Reading a Minibinder's Interface, One Edit at a Time

The surface that matters here is mostly helical and largely greasy, with charged residues at one end and short loops at its margins. It belongs to an antitoxin Xre/MbcA/ParS-like toxin-binding domain-containing protein from Pseudomonadota, and a 63-residue minibinder covers it. Everything said here about structure or binding is computed; nothing has been measured.

Target sequence: MYSDKSAGQVDRSRIGKMLITLFDHWKLSTIEQLSLLGLSKDNRAALSKYRNGQPLANDRDKLERAGILLGIHKSLRLLFPYNRDMTYAWMSQPNKAFDGQSPVELIDRQGMIGMYMVRAYLDVQRGR

Starting binder: MESFFEISQKLVKLAKEFSRGKAKSEEDIRIKLYKEFPGESPKTFKFLLKMVLLFLSYFRRRR

Predicted structure:
């Protein structure tokens, strides 16, 4: 009976598809998508496999990145409930709180720490 | 007053130090935050603590 082992793979496939859909809405370049997934800029093949339905790797770093990115989107929907364009555009907008960097640029430069900074910033904006 | 980015960089530095040092309890972290950010409101202090603990959990997973 190995059905329970395959359930995690199906969930990671759903997560991967959600991320790819989100990256398309955020209008991220290929390089930016690689950066947010923690993949080297030369590893377009790995990104192509995720776009073709490969499950997100069962790897703490990838799963944590996914959770933060989906959580960022949730926070943006709560902050801009009637402005879908801003919900999707915010990640690429220069922001004074990040010394003029966009959230994507901050994450590209700081990695996971940048993701935590963006998450924390949105928590402050929501009054948390 | 420092910007969000500047404060965040200080908290990253503190969390990295805690991950390497002998500070093992949340109380040790609070004492250090009080010294680094004197006079902050209780609400601000709770936020700073939350951020440090988040960064600390990241550094500990990488060790």
């Amino acid at each position: 009976m190995y059905s329970d082992k395959s359930a995690g793979q199906v969930d990671r496939s759903r997560i991967g598809k959600m991320l790819i859909t989100l990256f398309d809405h955020w209008k991220l370049s290929t390089i930016e998508q690689l950066s947010l997934l923690g993949l080297s800029k030369d590893n377009r093949a790995a990104l192509s496999k995720y776009r073709n339905g490969q499950p997100l790797a069962n790897d703490r770093d990838k799963l944590e990145r996914a959770g933060i990115l989906l959580g960022i989107h949730k926070s943006l929907r709560l902050l801009f409930p009637y402005n879908r364009d801003m919900t999707y555009a915010w990640m690429s907008q220069p922001n004074k709180a990040f010394d003029g960097q966009s959230p994507v640029e901050l994450i590209d430069r700081q990695g996971m720490i940048g993701m935590y900074m963006v998450r924390a910033y949105l928590d402050v904006q929501r009054g948390r | 007053m420092e910007s969000f980015f500047e404060i965040s960089q200080k908290l990253v530095k503190l969390a990295k130090e805690f991950s390497r040092g002998k500070a093992k309890s949340e109380e040790d972290i609070r004492i250090k935050l009080y010294k680094e950010f004197p006079g902050e409101s209780p609400k601000t202090f709770k936020f700073l603590l939350k951020m440090v603990l988040l960064f600390l959990s990241y550094f500990r997973r990488r060790r």

On the target, the hydrophobic part includes F98, L106, M112, I113, Y116, M117, A120 and Y121. R60 and E64 form a charged patch, while A97 to Q101 and G127 to R128 lie in loops. The binder meets this surface with its first and third helices. From helix 1, F4, F5, S8 and V12 reach the target. From helix 3 come F47, M51, L54, F55, Y58, F59 and R61. The starting design is the first incumbent, and each variant below is compared with the incumbent of its moment. Try answering each question before reading on.

1. May I ask you to tell me whether the F5L/Y34K variant binds the target less or more avidly than the incumbent? Prediction: more avidly, by a clear margin, so both edits are carried forward. F5, on helix 1, touches the target's F98, D99, L106 and M117, and shares a backbone-to-backbone hydrogen bond with A97. L5 keeps that bond and the contacts with F98 and D99, but loses the other two. Residue 34, on helix 2, has no steady target contact either way. The contacts don't explain the gain, and the two edits can't be separated.

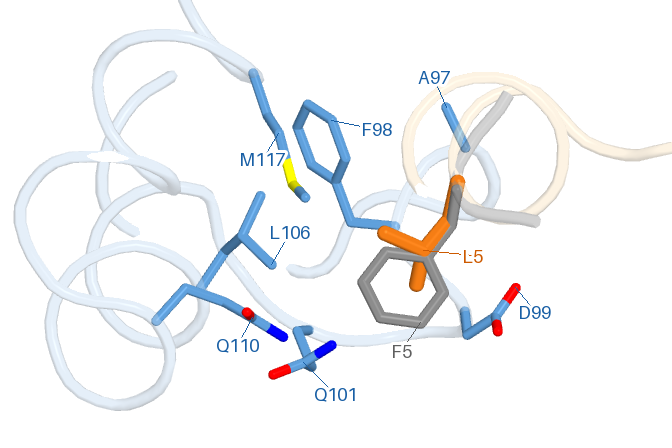
Close-up of F5L, with the old side chain in gray, the new one in orange and target residues, including A97, F98, D99, L106 and M117, in blue. The close-ups each come from a single predicted structure, whose polar contacts are dashed; the discussion ignores those that don't recur across predictions.

2. I would like to ask, if you don't mind, whether Y58L is bad news for the binding of the binder. Prediction: yes, very bad news, and the incumbent stays. Y58, on helix 3, lies against the target's M112, I113 and Y116. L58 still meets all three, so the list of partners hides the problem. A likely reason is that leucine is smaller than tyrosine and lacks its aromatic ring, leaving a poorer fit against the same residues.

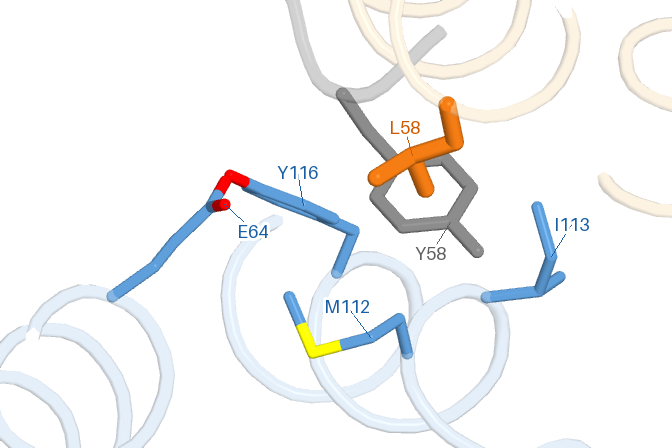
Close-up of Y58L, with the target's E64, M112, I113 and Y116.

3. Good or bad for binding: S8G/Y58R? Prediction: bad, by a large margin, and the incumbent stays. Before the edits, S8 on helix 1 touches the target's M117, and Y58 on helix 3 covers M112, I113 and Y116. The model of this variant is too uncertain to read any new contacts from it. Arginine puts a positive charge where an aromatic ring met mostly hydrophobic residues, which may well hurt. Still, glycine arrives at the same time, so the blame can't be assigned.

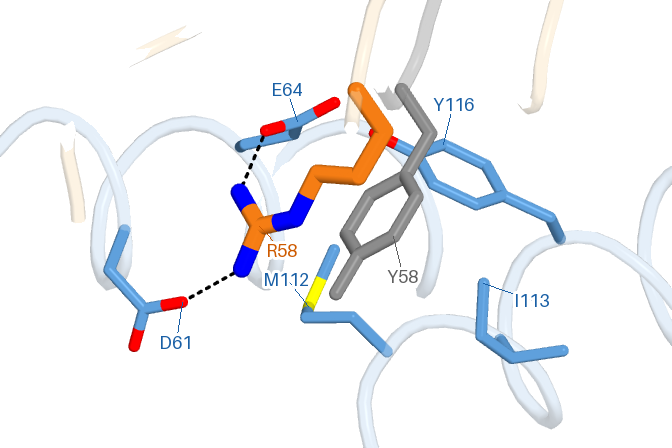
Close-up of Y58R, with the target's D61, E64, M112, I113 and Y116.

4. True or false: L54M/R61L would boost the binder's affinity for the target. Prediction: false; affinity goes down, and steeply, so the incumbent stays. Both residues are on helix 3. L54 touches the target's Y116, R119 and A120, and M54 keeps all but R119. At 61, the binder's backbone holds a hydrogen bond to the target's R60 both before and after the edit. These small changes don't account for so large a loss, and nothing here separates one edit from the other.

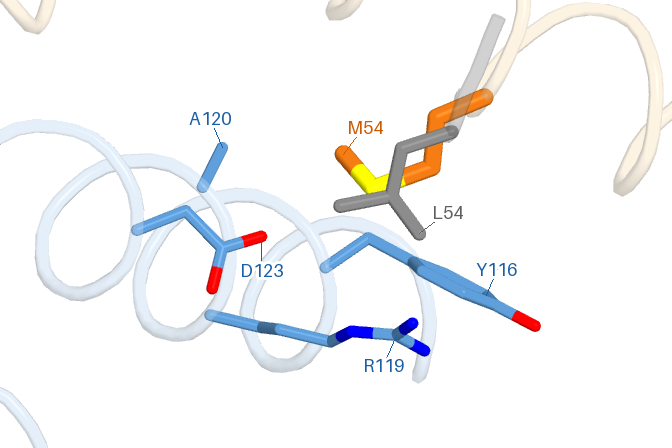
Close-up of L54M, with the target's Y116, R119, A120 and D123.

5. After the R62A edit, is the binding to the target going down? Prediction: yes, it goes down plainly, and the incumbent stays. R62, near the end of helix 3, forms salt bridges with the target's D61 and E64. A62 has no steady contact with the target. The likely reason is charge: arginine is positive and can pair with two acidic residues, while alanine is small and neutral.

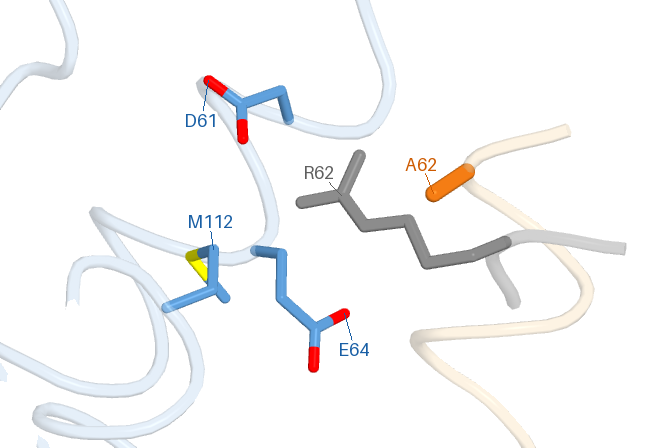
Close-up of R62A, with the target's D61, E64 and M112.

6. Y58V: keep or toss, binding-wise? Prediction: toss; binding worsens by a large margin, and the incumbent keeps its tyrosine. As with leucine at this position, V58 still touches the target's M112, I113 and Y116. This time the whole binder shifts in the model, and the backbone hydrogen bond between L5 and the target's A97 disappears. Valine is smaller still and has no ring, so the inference from Y58L holds here too: touching the right residues is not enough.

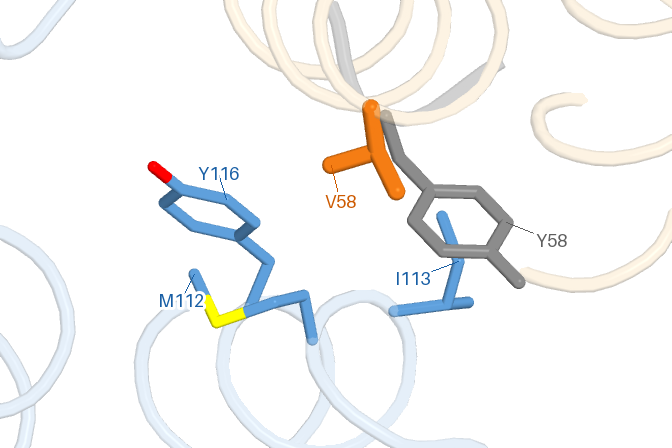
Close-up of Y58V, the old binder laid onto the new pose, with the target's M112, I113 and Y116.

7. May I ask whether the L54K variant binds the target less or more avidly than the incumbent? Prediction: more avidly, by a large margin, so K54 joins the incumbent. L54 on helix 3 touches the target's Y116, R119 and A120; K54 keeps only Y116. Fewer contacts and a better prediction make an odd pair, and the contacts don't explain it. One tentative reason is that lysine's charged end tolerates water better than leucine does, if this spot is partly exposed.

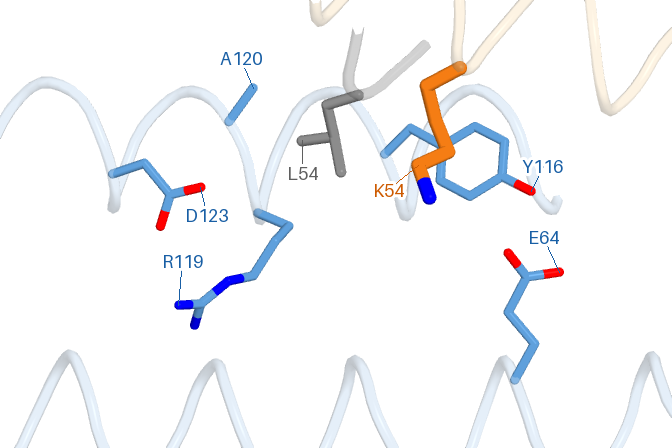
Close-up of L54K, with the target's E64, Y116, R119, A120 and D123.

8. Is F55Y bad news for the binding of the binder, if you don't mind my asking? Prediction: no, neither good nor bad, and the incumbent stays as it is. F55, on helix 3, rests against the target's I113 and Y116, and Y55 does the same. Tyrosine keeps the aromatic ring and adds only a hydroxyl group, which probably explains why so little changes.

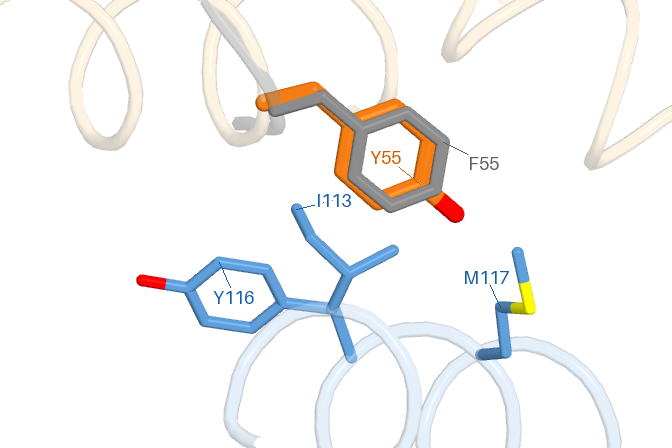
Close-up of F55Y, with the target's I113, Y116 and M117.

9. Good or bad for binding: R61Q? Prediction: bad, by a plain margin, and the incumbent stays. R61, on helix 3, forms a salt bridge with the target's E64 and a hydrogen bond to Y116, while also lying against R60. Q61 stays beside R60 and hydrogen-bonds to it, but its links to E64 and Y116 are gone. The neighboring R62 picks up a salt bridge with the target's D61, yet the prediction still falls. Glutamine is neutral, so losing the charge pair with E64 is the likely cost.

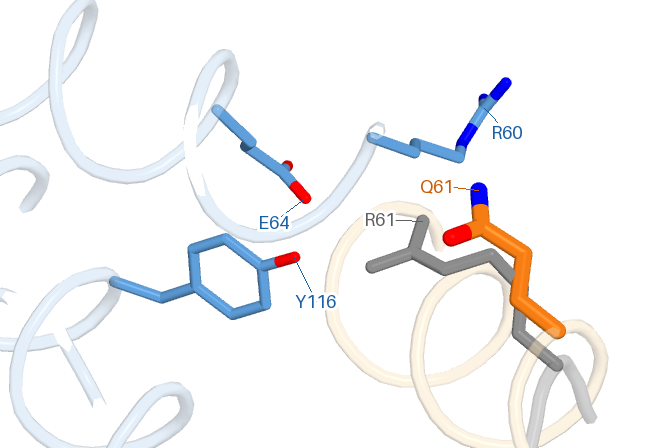
Close-up of R61Q, with the target's R60, E64 and Y116.

10. True or false: F4Y/F55Q would boost the binder's affinity for the target. Prediction: false; affinity goes down sharply, and the incumbent stays. F4, on helix 1, touches the target's F98, M117, A120 and Y121, while F55 on helix 3 covers I113 and Y116. The variant's model is too unsure to show what replaces them. Tyrosine at 55 is tolerated, whereas glutamine is polar and has no ring, so Q55 is a reasonable suspect. F4Y is never tried alone, though, and may share the blame.

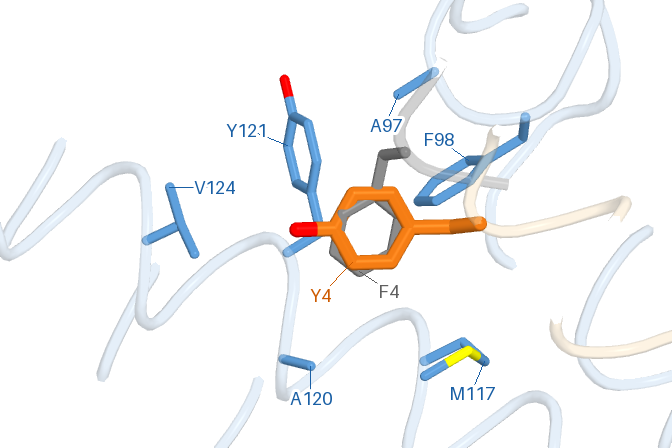
Close-up of F4Y, with the target's A97, F98, M117, A120, Y121 and V124.

11. After the S8M edit, is the binding to the target going down? Prediction: no, it goes up instead, by a clear margin, and M8 joins the incumbent. S8, on helix 1, touches the target's M117, and M8 touches the same residue. The partner is unchanged, but the side chain is not: methionine is longer and more hydrophobic than serine, which likely suits a hydrophobic neighbor better.

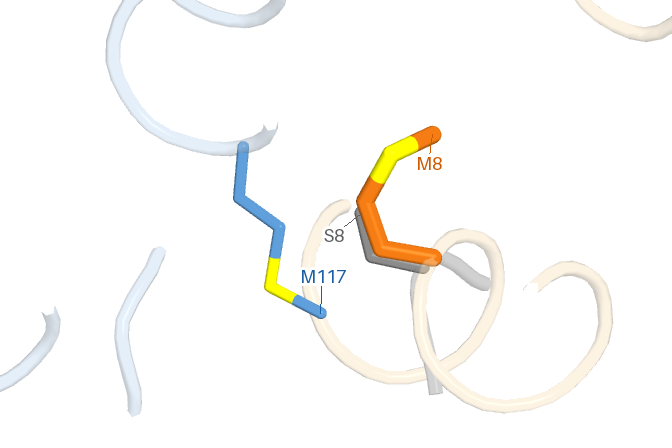
Close-up of S8M, with the target's M117.

12. M51N: keep or toss, binding-wise? Prediction: either; binding is unaffected, so the incumbent keeps its methionine. M51, on helix 3, lies against the target's Y116 and A120. N51 loses Y116 and retains only a faint contact with A120. Asparagine is shorter and polar, so a penalty might seem natural, but none is predicted. Methionine's contacts here seem to contribute little.

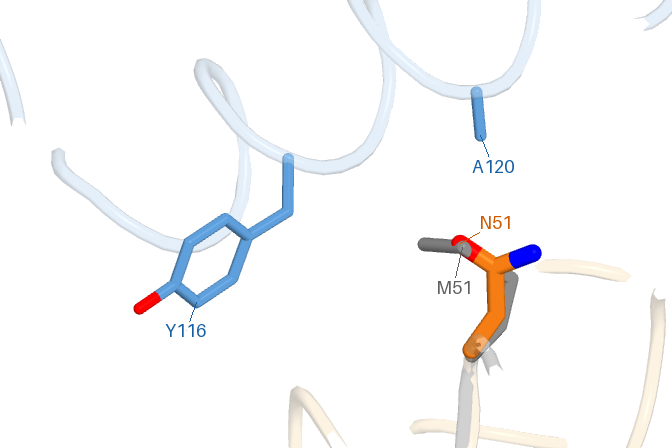
Close-up of M51N, with the target's Y116 and A120.

13. Would you say the V52F variant binds the target less or more avidly than the incumbent? Prediction: equally avidly, and the incumbent stays. Residue 52 is on helix 3 but has no steady contact with the target, as valine or as phenylalanine. Elsewhere, the binder's V12 gains a contact with the target's I113, and L5 loses its backbone hydrogen bond with A97. Neither change moves the overall prediction noticeably.

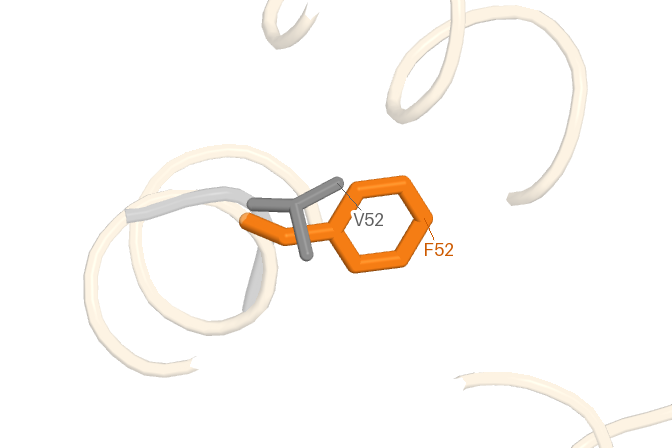
Close-up of V52F, with no target residue close enough to be drawn.

14. Is L53I bad news for the binding of the binder? Prediction: no, neither good nor bad, and the incumbent stays. Residue 53, also on helix 3, has no steady target contact before or after the edit. Leucine and isoleucine are equal in size and both hydrophobic, so a level result is unsurprising.

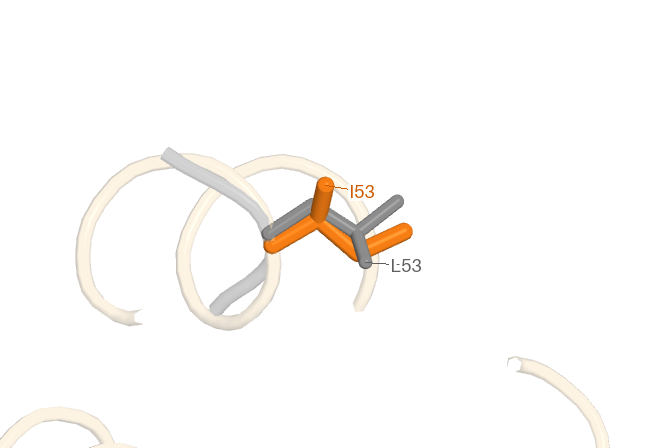
Close-up of L53I, with no target residue close enough to be drawn.

15. Good or bad for binding: K22P? Prediction: neither good nor bad, and the incumbent stays. K22 sits in a loop of the binder and has no steady contact with the target; P22 has none either. The edit removes a positive charge, but away from the interface that charge appears to matter little.

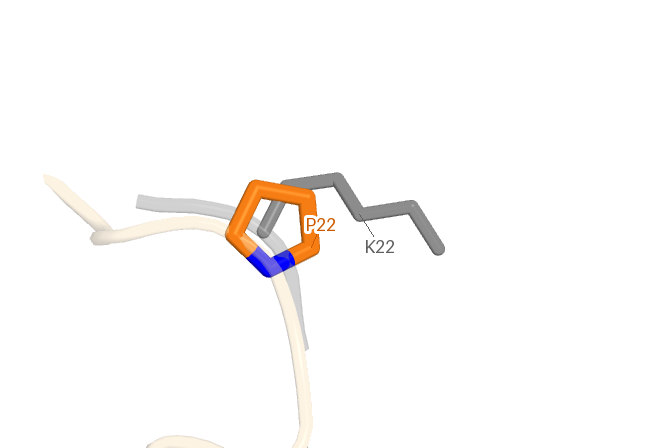
Close-up of K22P, with no target residue close enough to be drawn.

16. True or false: F59Y would boost the binder's affinity for the target. Prediction: false; affinity stays level, and the incumbent keeps F59. On helix 3, F59 touches the target's I113, and so does Y59. As at position 55, the swap preserves the aromatic ring, which probably accounts for the steady result.

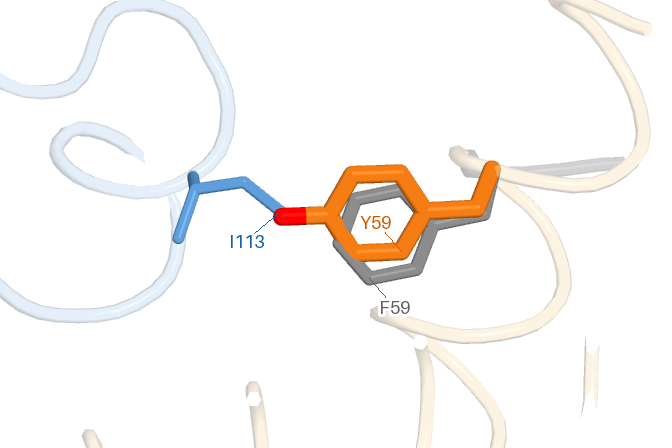
Close-up of F59Y, with the target's I113.

17. After the M8W/K43N edits, is the binding to the target going down? Prediction: yes, it goes down by a large margin, and the incumbent stays. M8, on helix 1, touches the target's M117. K43, on helix 3, uses its side chain to hydrogen-bond to the backbone of G127. No trustworthy arrangement emerges for the variant, so its contacts can't be compared. Tryptophan is much bulkier than methionine and might crowd helix 1, but the paired edit leaves that unproven.

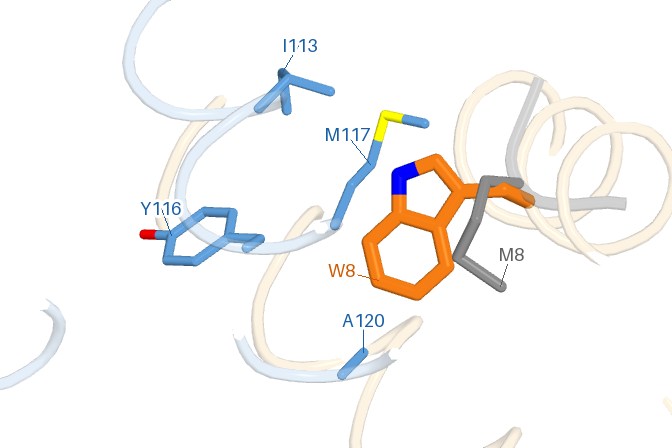
Close-up of M8W, with the target's I113, Y116, M117 and A120.

18. K50R: keep or toss, binding-wise? Prediction: either; binding is unaffected, and the incumbent stays. K50, on helix 3, makes only a marginal contact with the target's D123. R50 does likewise and adds an equally slight one with R128. Both side chains are long and positively charged, so little is exchanged.

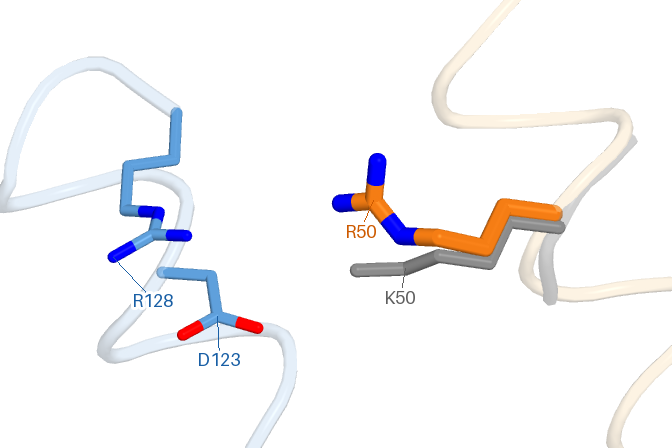
Close-up of K50R, with the target's D123 and R128.

19. Does the K43D variant bind the target less or more avidly than the incumbent? Prediction: equally avidly, and the incumbent stays. K43's side chain hydrogen-bonds to the backbone of the target's G127, while D43 has no steady target contact. The edit reverses the charge and removes the bond, yet the prediction holds level, so that bond seems to contribute little.

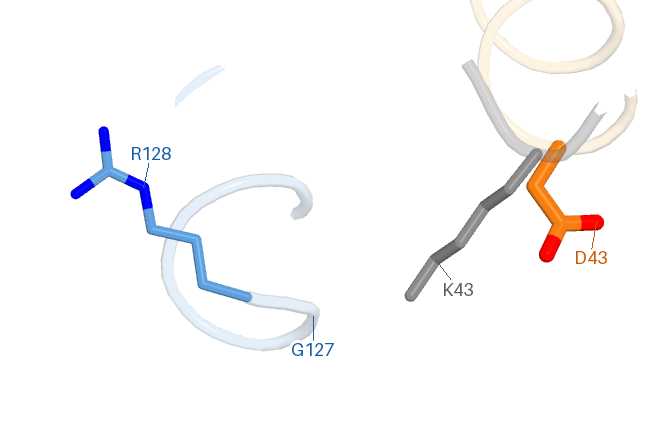
Close-up of K43D, with the target's G127 and R128.

The last incumbent is the overall best. It carries F5L, Y34K, L54K and S8M, and is predicted to bind far better than the starting design.

Final binder: MESFLEIMQKLVKLAKEFSRGKAKSEEDIRIKLKKEFPGESPKTFKFLLKMVLKFLSYFRRRR

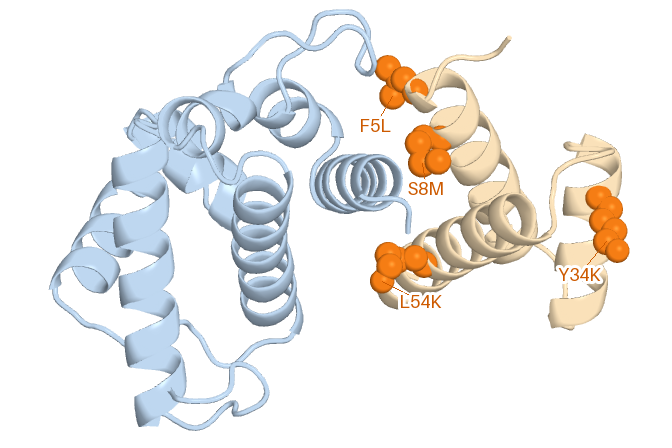
The whole final complex, with the target in pale blue, the binder in pale orange and the side chains that differ from the start as orange spheres.

What does this target want from a binder? The predictions favor an aromatic, hydrophobic core with positive charge at one end. Position 58 gives the clearest lesson: keep tyrosine against the target's M112, I113 and Y116. Leucine and valine each cost a great deal alone, and arginine fails in company with another edit. Position 55 accepts phenylalanine or tyrosine; glutamine appears only in a failed pair, so avoiding it is sensible but unproven. Position 59 likewise accepts either aromatic residue.

Near the target's D61 and E64, the predictions favor arginine at 61 and 62. Neutral replacements tested singly, R61Q and R62A, both weaken the predicted binding. At 54, lysine is strongly favored over leucine, though the contacts don't say why. At 8, methionine is favored over serine beside M117; glycine and tryptophan were each tried only in failed pairs.

Leucine at 5 comes with lysine at 34, so their shares of the gain stay unknown. F4 and F47 touch several target residues in the final model, but F4 was edited only in a pair and F47 never, so their importance is presumed. The single edits tried at 22, 43, 50, 51, 52 and 53 leave the prediction level, which makes these positions look forgiving, at least toward those changes.

The broader habit to learn is caution with contact lists. A side chain can touch the same residues and be predicted to bind far worse, or touch fewer and be predicted to bind far better.